Side-chain swaps in an antibody Fv modelled against DNA polymerase V

The target is DNA polymerase V from Acidobacteriaceae, possibly a single domain of it. The site combines largely hydrophobic strands with neighbouring loops that carry both acidic and basic residues.

Target sequence: METPLDLTEFLIENKAATFLMRVEGDSMKDAGIHDGDLLVVDRSAKPVNGSVVVVAVNGEYTVKRLRRGPDCVWLDPANPRYQPLRVSVGEDLHVFGVVKHAIHTMR

Starting Fv: VH: QVQLQQPGAELVQPGTSVRLSCKASGYSFISSSYHWVKQRPGQGLEWIGEILSLIVLANYNEKFKTKATLTVDKSSSTAYMQLSSLTSEDSAVYYCTRISLVLFAFLYWGQGTLVTVSA VL: DIQMTQSPASLSASVGETVTITCRASGNNDYYLAWYQQKQGKSPQLLVYNGEDLADGVPSRFSGSESGTQYSLKINSLQPEDFGSYYCQHGTTSSATFGSGTKLELK

The two are predicted to dock like this:
Amino acid sequence: METPLDLTEFLIENKAATFLMRVEGDSMKDAGIHDGDLLVVDRSAKPVNGSVVVVAVNGEYTVKRLRRGPDCVWLDPANPRYQPLRVSVGEDLHVFGVVKHAIHTMR
Amino acid sequence: QVQLQQPGAELVQPGTSVRLSCKASGYSFISSSYHWVKQRPGQGLEWIGEILSLIVLANYNEKFKTKATLTVDKSSSTAYMQLSSLTSEDSAVYYCTRISLVLFAFLYWGQGTLVTVSA
Amino acid sequence: DIQMTQSPASLSASVGETVTITCRASGNNDYYLAWYQQKQGKSPQLLVYNGEDLADGVPSRFSGSESGTQYSLKINSLQPEDFGSYYCQHGTTSSATFGSGTKLELK
């Protein structure tokens, strides 16, 4: 039998840059991120193609998958009911951080 | 396109405080993050910190934690930096700038405010 | 805390020469790297992002490259408008560190 895990050490790589954020909505349900989940978000992690990121869109933070194009970035939902958002080079876009974990609370 | 407007100069007394402004204009539907950079005459660039306007969260370079205070007025798209306990070491040009996700680099720069702490 | 060592501090060159400026990061490099040009009395201007990609409007005589923790900016066939100061910059979504700068002066 293994020793109990320290959840902080297991989930959090950089404590000073890590935030917990609550999910509202279902735009990422096909990525396993559900309404009410707790996201572990690392602001020091490098967003790369395929990263799940928290981004500011229309004055609100939202969760999307980042897809890099040759002259733009796509912010893809993981739910067919929602549409991708294209962000061009000249647009001002803010990535809050990279989602490392989603914690789903069982009822 | 985003433009960042800063006043050109501030002449201030030692031991006092000054508040510098950075007003964003143009299309800016996503980002609410402002960064500040210091440049002393003939010297290089130093990052001071950032403020996220959506949650009013500031992150500072440790060197500037007690010197600078970052705030934001979301309704006017204006970021502020207060510099306290001014000395001659604070005489510099102070730039505001914003990062681009596509580039992950500082694409938009204000013209800078020259702060002169009286001689 | 990552430090950037930029060299040389100053460089004299003639129009038509090719010059190279380097930066070295002090640790593992999971940061984004950019290069900026600053002409006297002006704001910095982005030249290179993501280590090697040119910003819009930057002439092709500029190129960036990366090897491990070392980054280079190369300027082929210098033009009169290329004289000024150059800075490298590492950063994440929540932090930035500039190199000490290189003054490029007409010989």

Binder residues carry the prefix H: for the heavy chain or L: for the light chain, target residues have none, and numbering is sequential along each chain. All structures and binding effects described here are computed predictions rather than measurements. Each step makes one swap in the parent, the best design so far.

The first step changes L:Gly91 to Gln in CDR-L3, where the glycine has no steady contact with the target. The predicted outcome is a gain in binding, and the swap is carried forward. The glutamine makes no steady contact either, and the L:Thr93 backbone loses a hydrogen bond to Arg43. The contacts do not explain the gain, though replacing a flexible glycine may steady the loop.

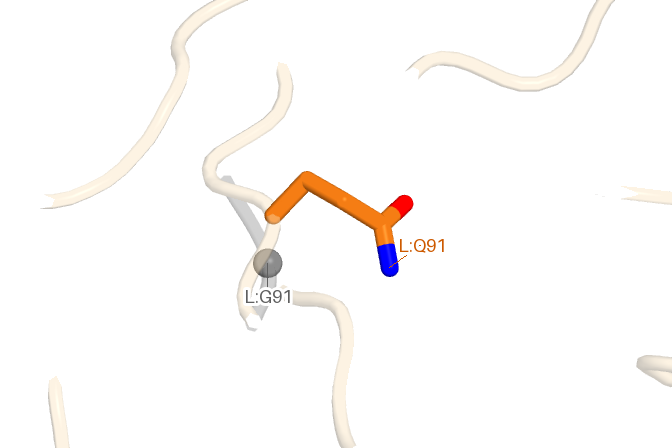
L:Gly91 to Gln, with no target residue near enough to draw; in the close-ups the old side chain is gray, the new one orange and the target blue. Each close-up shows one of several predicted models, with close polar atoms joined by dashes; only those that persist from model to model count as bonds in the text.

The second step changes H:Ser31 to Tyr in CDR-H1. The serine rests against Ala56 and shares a backbone hydrogen bond with His94. Under this swap, predicted affinity moves downward. The tyrosine lies against Gly59 and keeps neither contact, suggesting that the ring is too large to sit where the serine does.

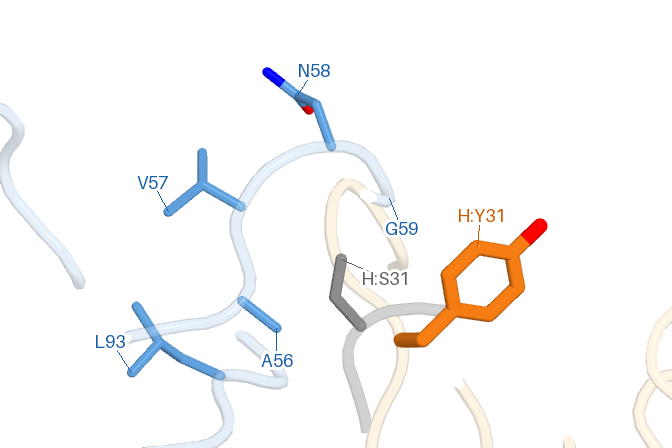
H:Ser31 to Tyr, with Ala56, Asn58 and Gly59.

The third step changes H:Ser33 to Arg, where the serine lies against His94. Following the swap, the target is expected to be bound far worse than by the parent. The variant cannot be placed reliably, so its contacts are unknown. A long cationic side chain may crowd His94 and be repelled by nearby Arg43.

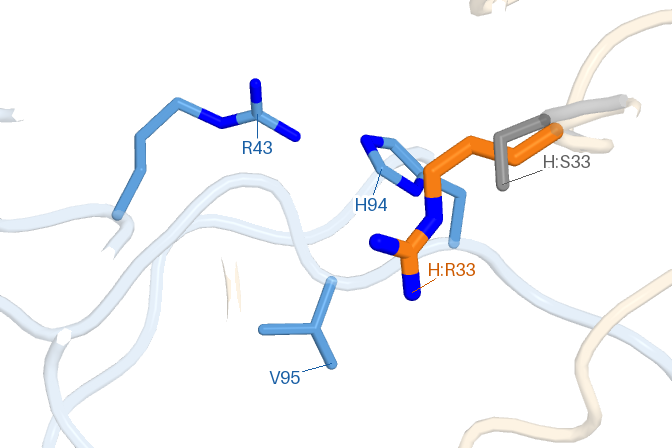
H:Ser33 to Arg, overlaid on the parent's pose, with Arg43, His94 and Val95.

The fourth step changes H:Leu54 to Tyr in CDR-H2, where the leucine covers Gly59, Glu60 and Tyr61. With tyrosine in place, the modelled target is engaged less well. The ring touches the same residues and adds a hydrogen bond to the Gly59 backbone, while H:Ser33 gains one to His94. These contacts do not account for the loss, and show that added hydrogen bonds need not help.

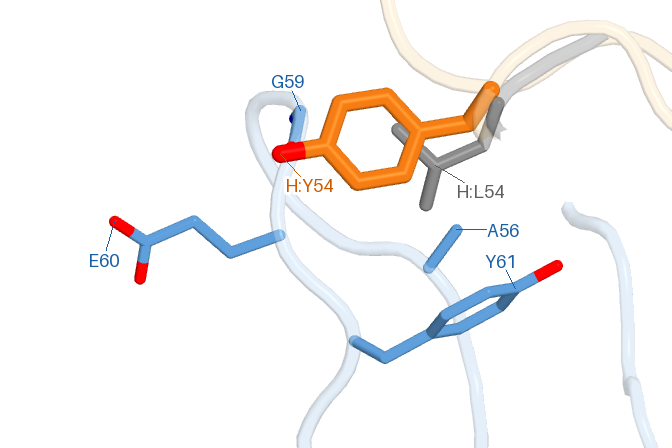
H:Leu54 to Tyr, with Gly59, Glu60 and Tyr61.

The fifth step changes H:Ile99 to His in CDR-H3, where the isoleucine only grazes Asp92. Computed affinity is about preserved, and the parent stays. The histidine is equally peripheral, although H:Tyr27 now meets Asp92. This side chain probably contributes little to the interface.

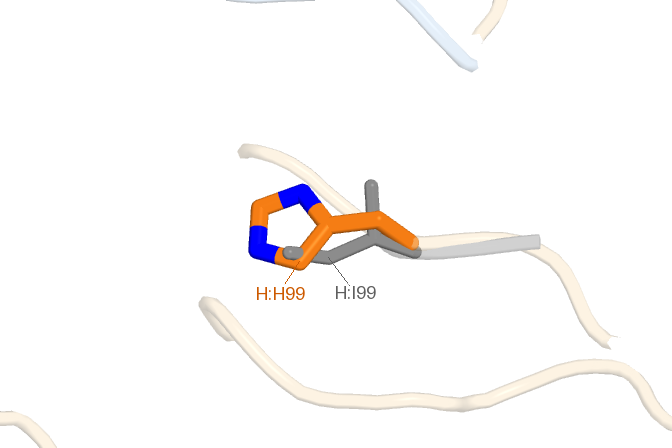
H:Ile99 to His, with no target residue near enough to draw.

The sixth step changes H:Val102 to Ile. The valine nestles among Cys72, Val73, Val87, Ser88 and Val89, and its backbone hydrogen-bonds to Arg68. The predicted outcome is a loss of binding. Isoleucine keeps most of these contacts but leaves Cys72, while H:Leu103 parts from Val89 and H:Ser31 loses its backbone bond with His94. Even one extra carbon seems to overfill this hydrophobic patch.

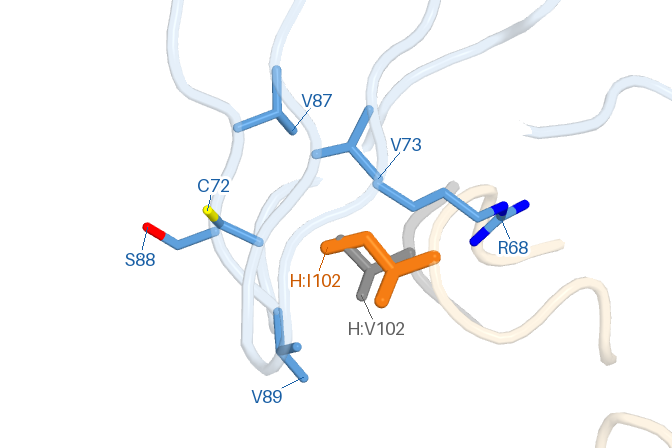
H:Val102 to Ile, with Cys72, Val73, Val87 and Val89.

The seventh step changes H:Leu101 to Ile, where the leucine contacts Val87, Leu93 and Val95. Under this swap, predicted affinity moves upward, and the variant becomes the parent. Isoleucine touches the same residues, so the contacts alone give no reason. Branching nearer the backbone may fit this aliphatic surface better or restrain the loop.

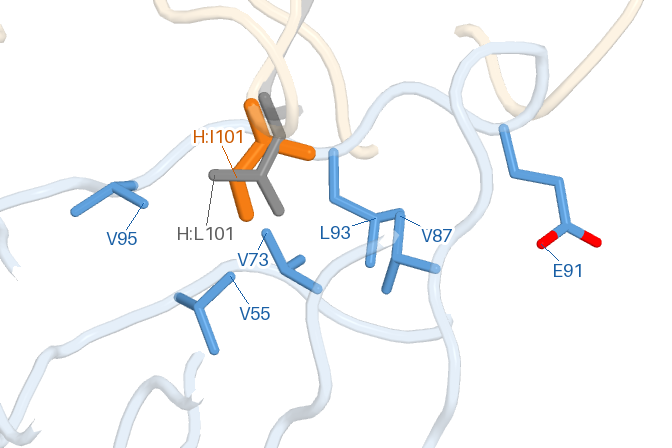
H:Leu101 to Ile, with Val87, Leu93 and Val95.

The eighth step changes L:Thr93 to Gln. The threonine hydrogen-bonds to the Ala45 backbone and lies against Val95 and Phe96. Following the swap, the target is expected to be bound about as well as by the parent, which is retained. Glutamine keeps these interactions, reaches Pro47 and bonds to Arg43 through its backbone, but H:Ser32 loses a hydrogen bond to the Asp92 backbone. The gains and losses may cancel.

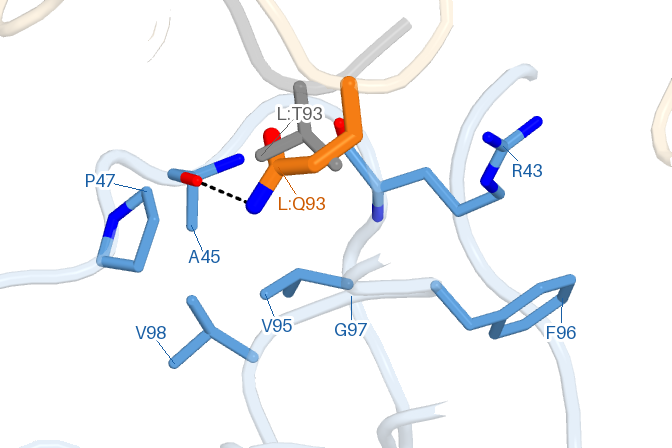
L:Thr93 to Gln, with Arg43, Ala45, Pro47, Val95 and Phe96.

The ninth step changes H:Val102 to Trp, at the patch running from Cys72 and Val73 to Val87, Ser88 and Val89. With tryptophan in place, the modelled target is engaged far worse. The indole leaves Val87 and Ser88 for Gly69, Pro70 and Asp71, and both H:Ser31 and H:Ser32 lose contacts. It appears too bulky for the valine's niche, and the disturbance reaches CDR-H1.

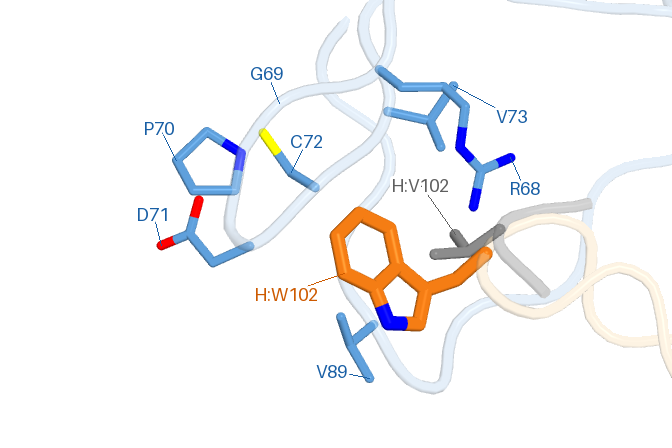
H:Val102 to Trp, with Gly69, Pro70, Asp71, Val73 and Val89.

The tenth step changes H:Val102 to Arg, replacing the same hydrophobic contacts with Val73, Val87 and Val89. Computed affinity slips. The arginine also leaves Val87 and Ser88, and it touches Asp71 without forming a salt bridge. All three replacements keep the backbone bond to Arg68, so the likely fault they share is excess size.

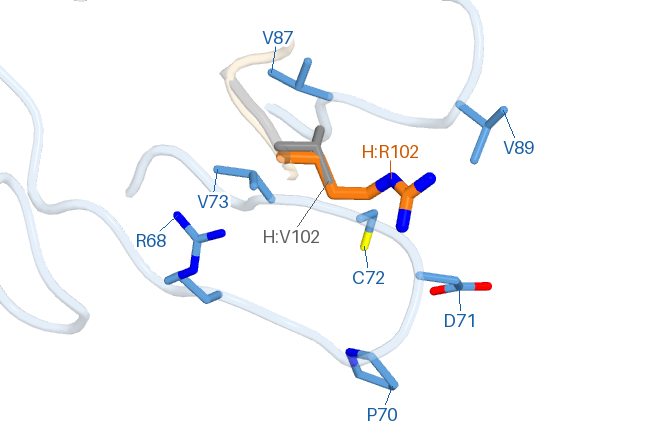
H:Val102 to Arg, with Asp71, Cys72, Val73 and Val89.

The eleventh step changes H:Phe104 to Ile, where the ring rests on Pro47 and Val95. The predicted outcome is a loss of binding. Isoleucine makes no steady contact, and the bond from H:Ser32 to the Asp92 backbone disappears. Hydrophobicity alone seems insufficient here without the reach and flat face of the ring.

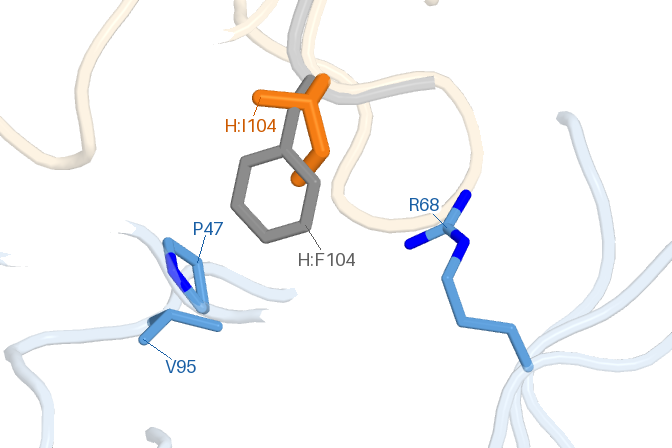
H:Phe104 to Ile, with Pro47, Arg68 and Val95.

The twelfth step changes L:Thr92 to Tyr, where the threonine just brushes Ser44. Under this swap, predicted affinity moves upward, and the tyrosine is kept. It has no steady target contact itself, but H:Phe104 and L:Tyr32 now lie against Arg68, and H:Tyr27 against Asp92. The benefit may be indirect, arising from better placement of neighbouring aromatic rings.

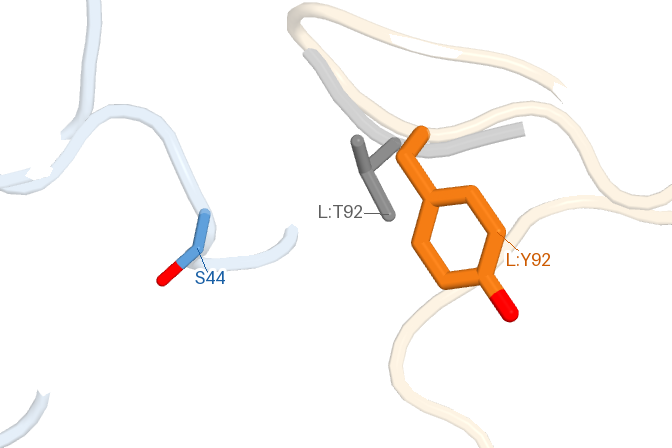
L:Thr92 to Tyr, with Ser44.

The thirteenth step changes H:Ser31 to Tyr in this new parent. Here the serine touches Ala56, hydrogen-bonds to the backbones of Asn58 and Gly59, and bonds to His94 through its own backbone. Following the swap, the target is expected to be bound far worse. Tyrosine contacts Asn58 and Gly59 and still bonds to the latter, but loses Ala56 and His94, while H:Phe104 leaves Arg68 and Val95. The penalty may be greater than before because there is a richer network to disrupt.

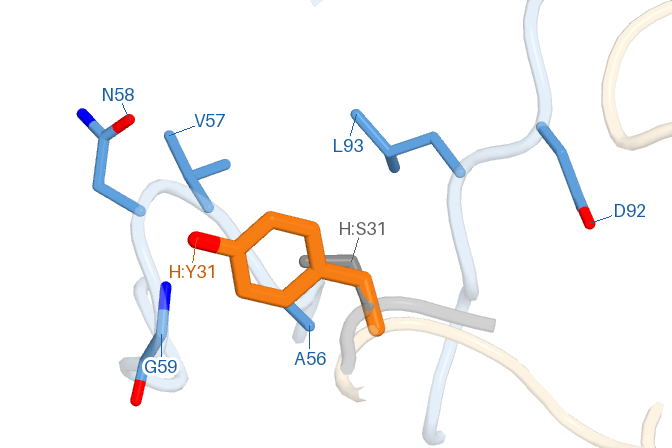
H:Ser31 to Tyr, with Ala56, Asn58, Gly59 and Asp92.

The fourteenth step changes H:Leu54 to Tyr, with the leucine still spanning Gly59, Glu60 and Tyr61. With tyrosine in place, the modelled target is engaged far worse. The bond to the Gly59 backbone forms again, but contact with Glu60 goes, and H:Ser31 loses hydrogen bonds to Gly59 and His94. Leucine probably fits this turn better in both parents, and here the ring may also compete with H:Ser31.

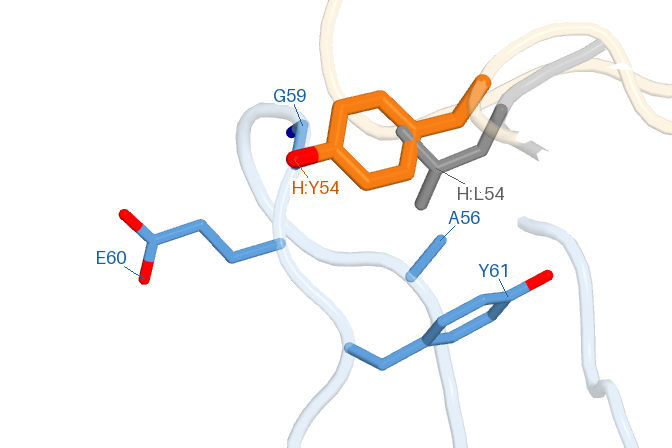
H:Leu54 to Tyr, with Ala56, Gly59, Glu60 and Tyr61.

The fifteenth step changes H:Ile55 to Asp, where the isoleucine lies against Tyr61. Computed affinity drops sharply. Aspartate stays on Tyr61 and hydrogen-bonds to it, but H:Leu57 leaves Phe19 and H:Ser31 loses bonds to Gly59 and His94. The new bond probably cannot repay the cost of stripping water from a carboxylate on an aromatic surface.

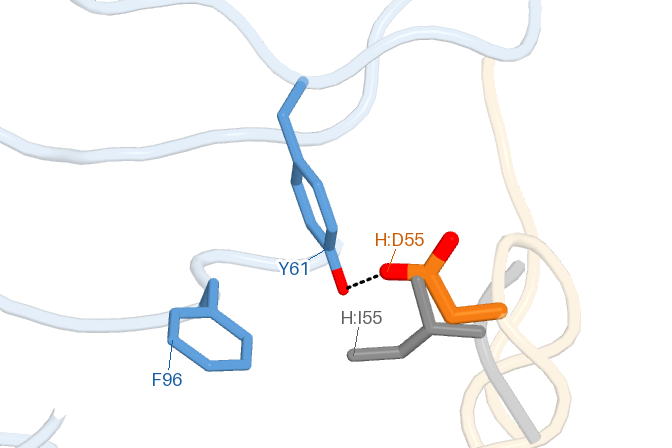
H:Ile55 to Asp, with Tyr61 and Phe96.

The sixteenth step changes L:Thr93 to Ser, where the threonine bonds to the Ala45 backbone and touches Val95. The predicted outcome is a loss of binding. Serine only skims these residues and their neighbours. Since the longer glutamine holds both contacts at no evident cost, serine probably lacks the bulk to stay seated.

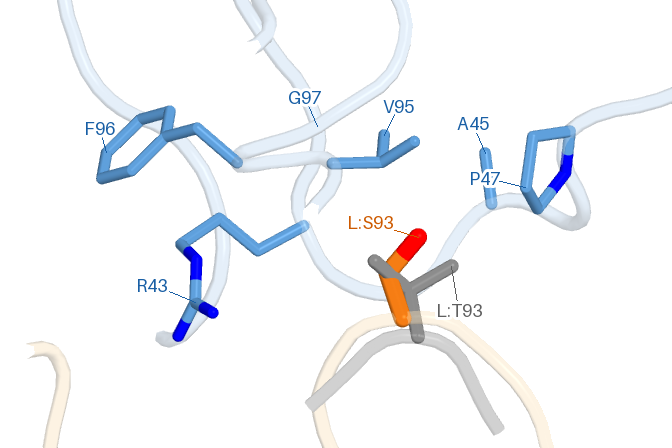
L:Thr93 to Ser, with Ala45, Pro47, Val95 and Phe96.

The best design overall comes from the twelfth step and carries L:Gly91 to Gln, H:Leu101 to Ile and L:Thr92 to Tyr. It is predicted to bind far better than the starting Fv, with moderate confidence in the modelled interface.

Final Fv: VH: QVQLQQPGAELVQPGTSVRLSCKASGYSFISSSYHWVKQRPGQGLEWIGEILSLIVLANYNEKFKTKATLTVDKSSSTAYMQLSSLTSEDSAVYYCTRISIVLFAFLYWGQGTLVTVSA VL: DIQMTQSPASLSASVGETVTITCRASGNNDYYLAWYQQKQGKSPQLLVYNGEDLADGVPSRFSGSESGTQYSLKINSLQPEDFGSYYCQHQYTSSATFGSGTKLELK

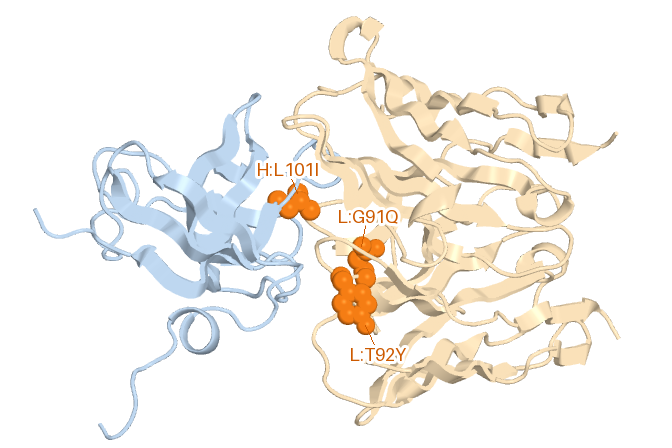
The final complex, with the target pale blue, the binder pale orange and the changed side chains as orange spheres.

Against this target, the predictions favor a closely fitted hydrophobic CDR-H3: isoleucine at H:101 on Leu93 and Val95, a small valine at H:102 among Val73, Val87 and Val89, and phenylalanine at H:104 over Pro47 and Arg68. They favor small serines at H:31 and H:33 beside His94, and aliphatic residues at H:54 and H:55 against Tyr61. In the light chain, position L:93 needs a polar side chain substantial enough to hold Ala45 and Val95, while L:Gln91 and L:Tyr92 appear to help indirectly. The salt bridges from H:Glu50 to Arg43 and from H:Arg98 to Asp92 are present in both the starting and final models, but are untested. The changes to avoid are added bulk at H:31, H:33, H:54 or H:102, an acidic group at H:55, and smaller side chains at H:104 or L:93.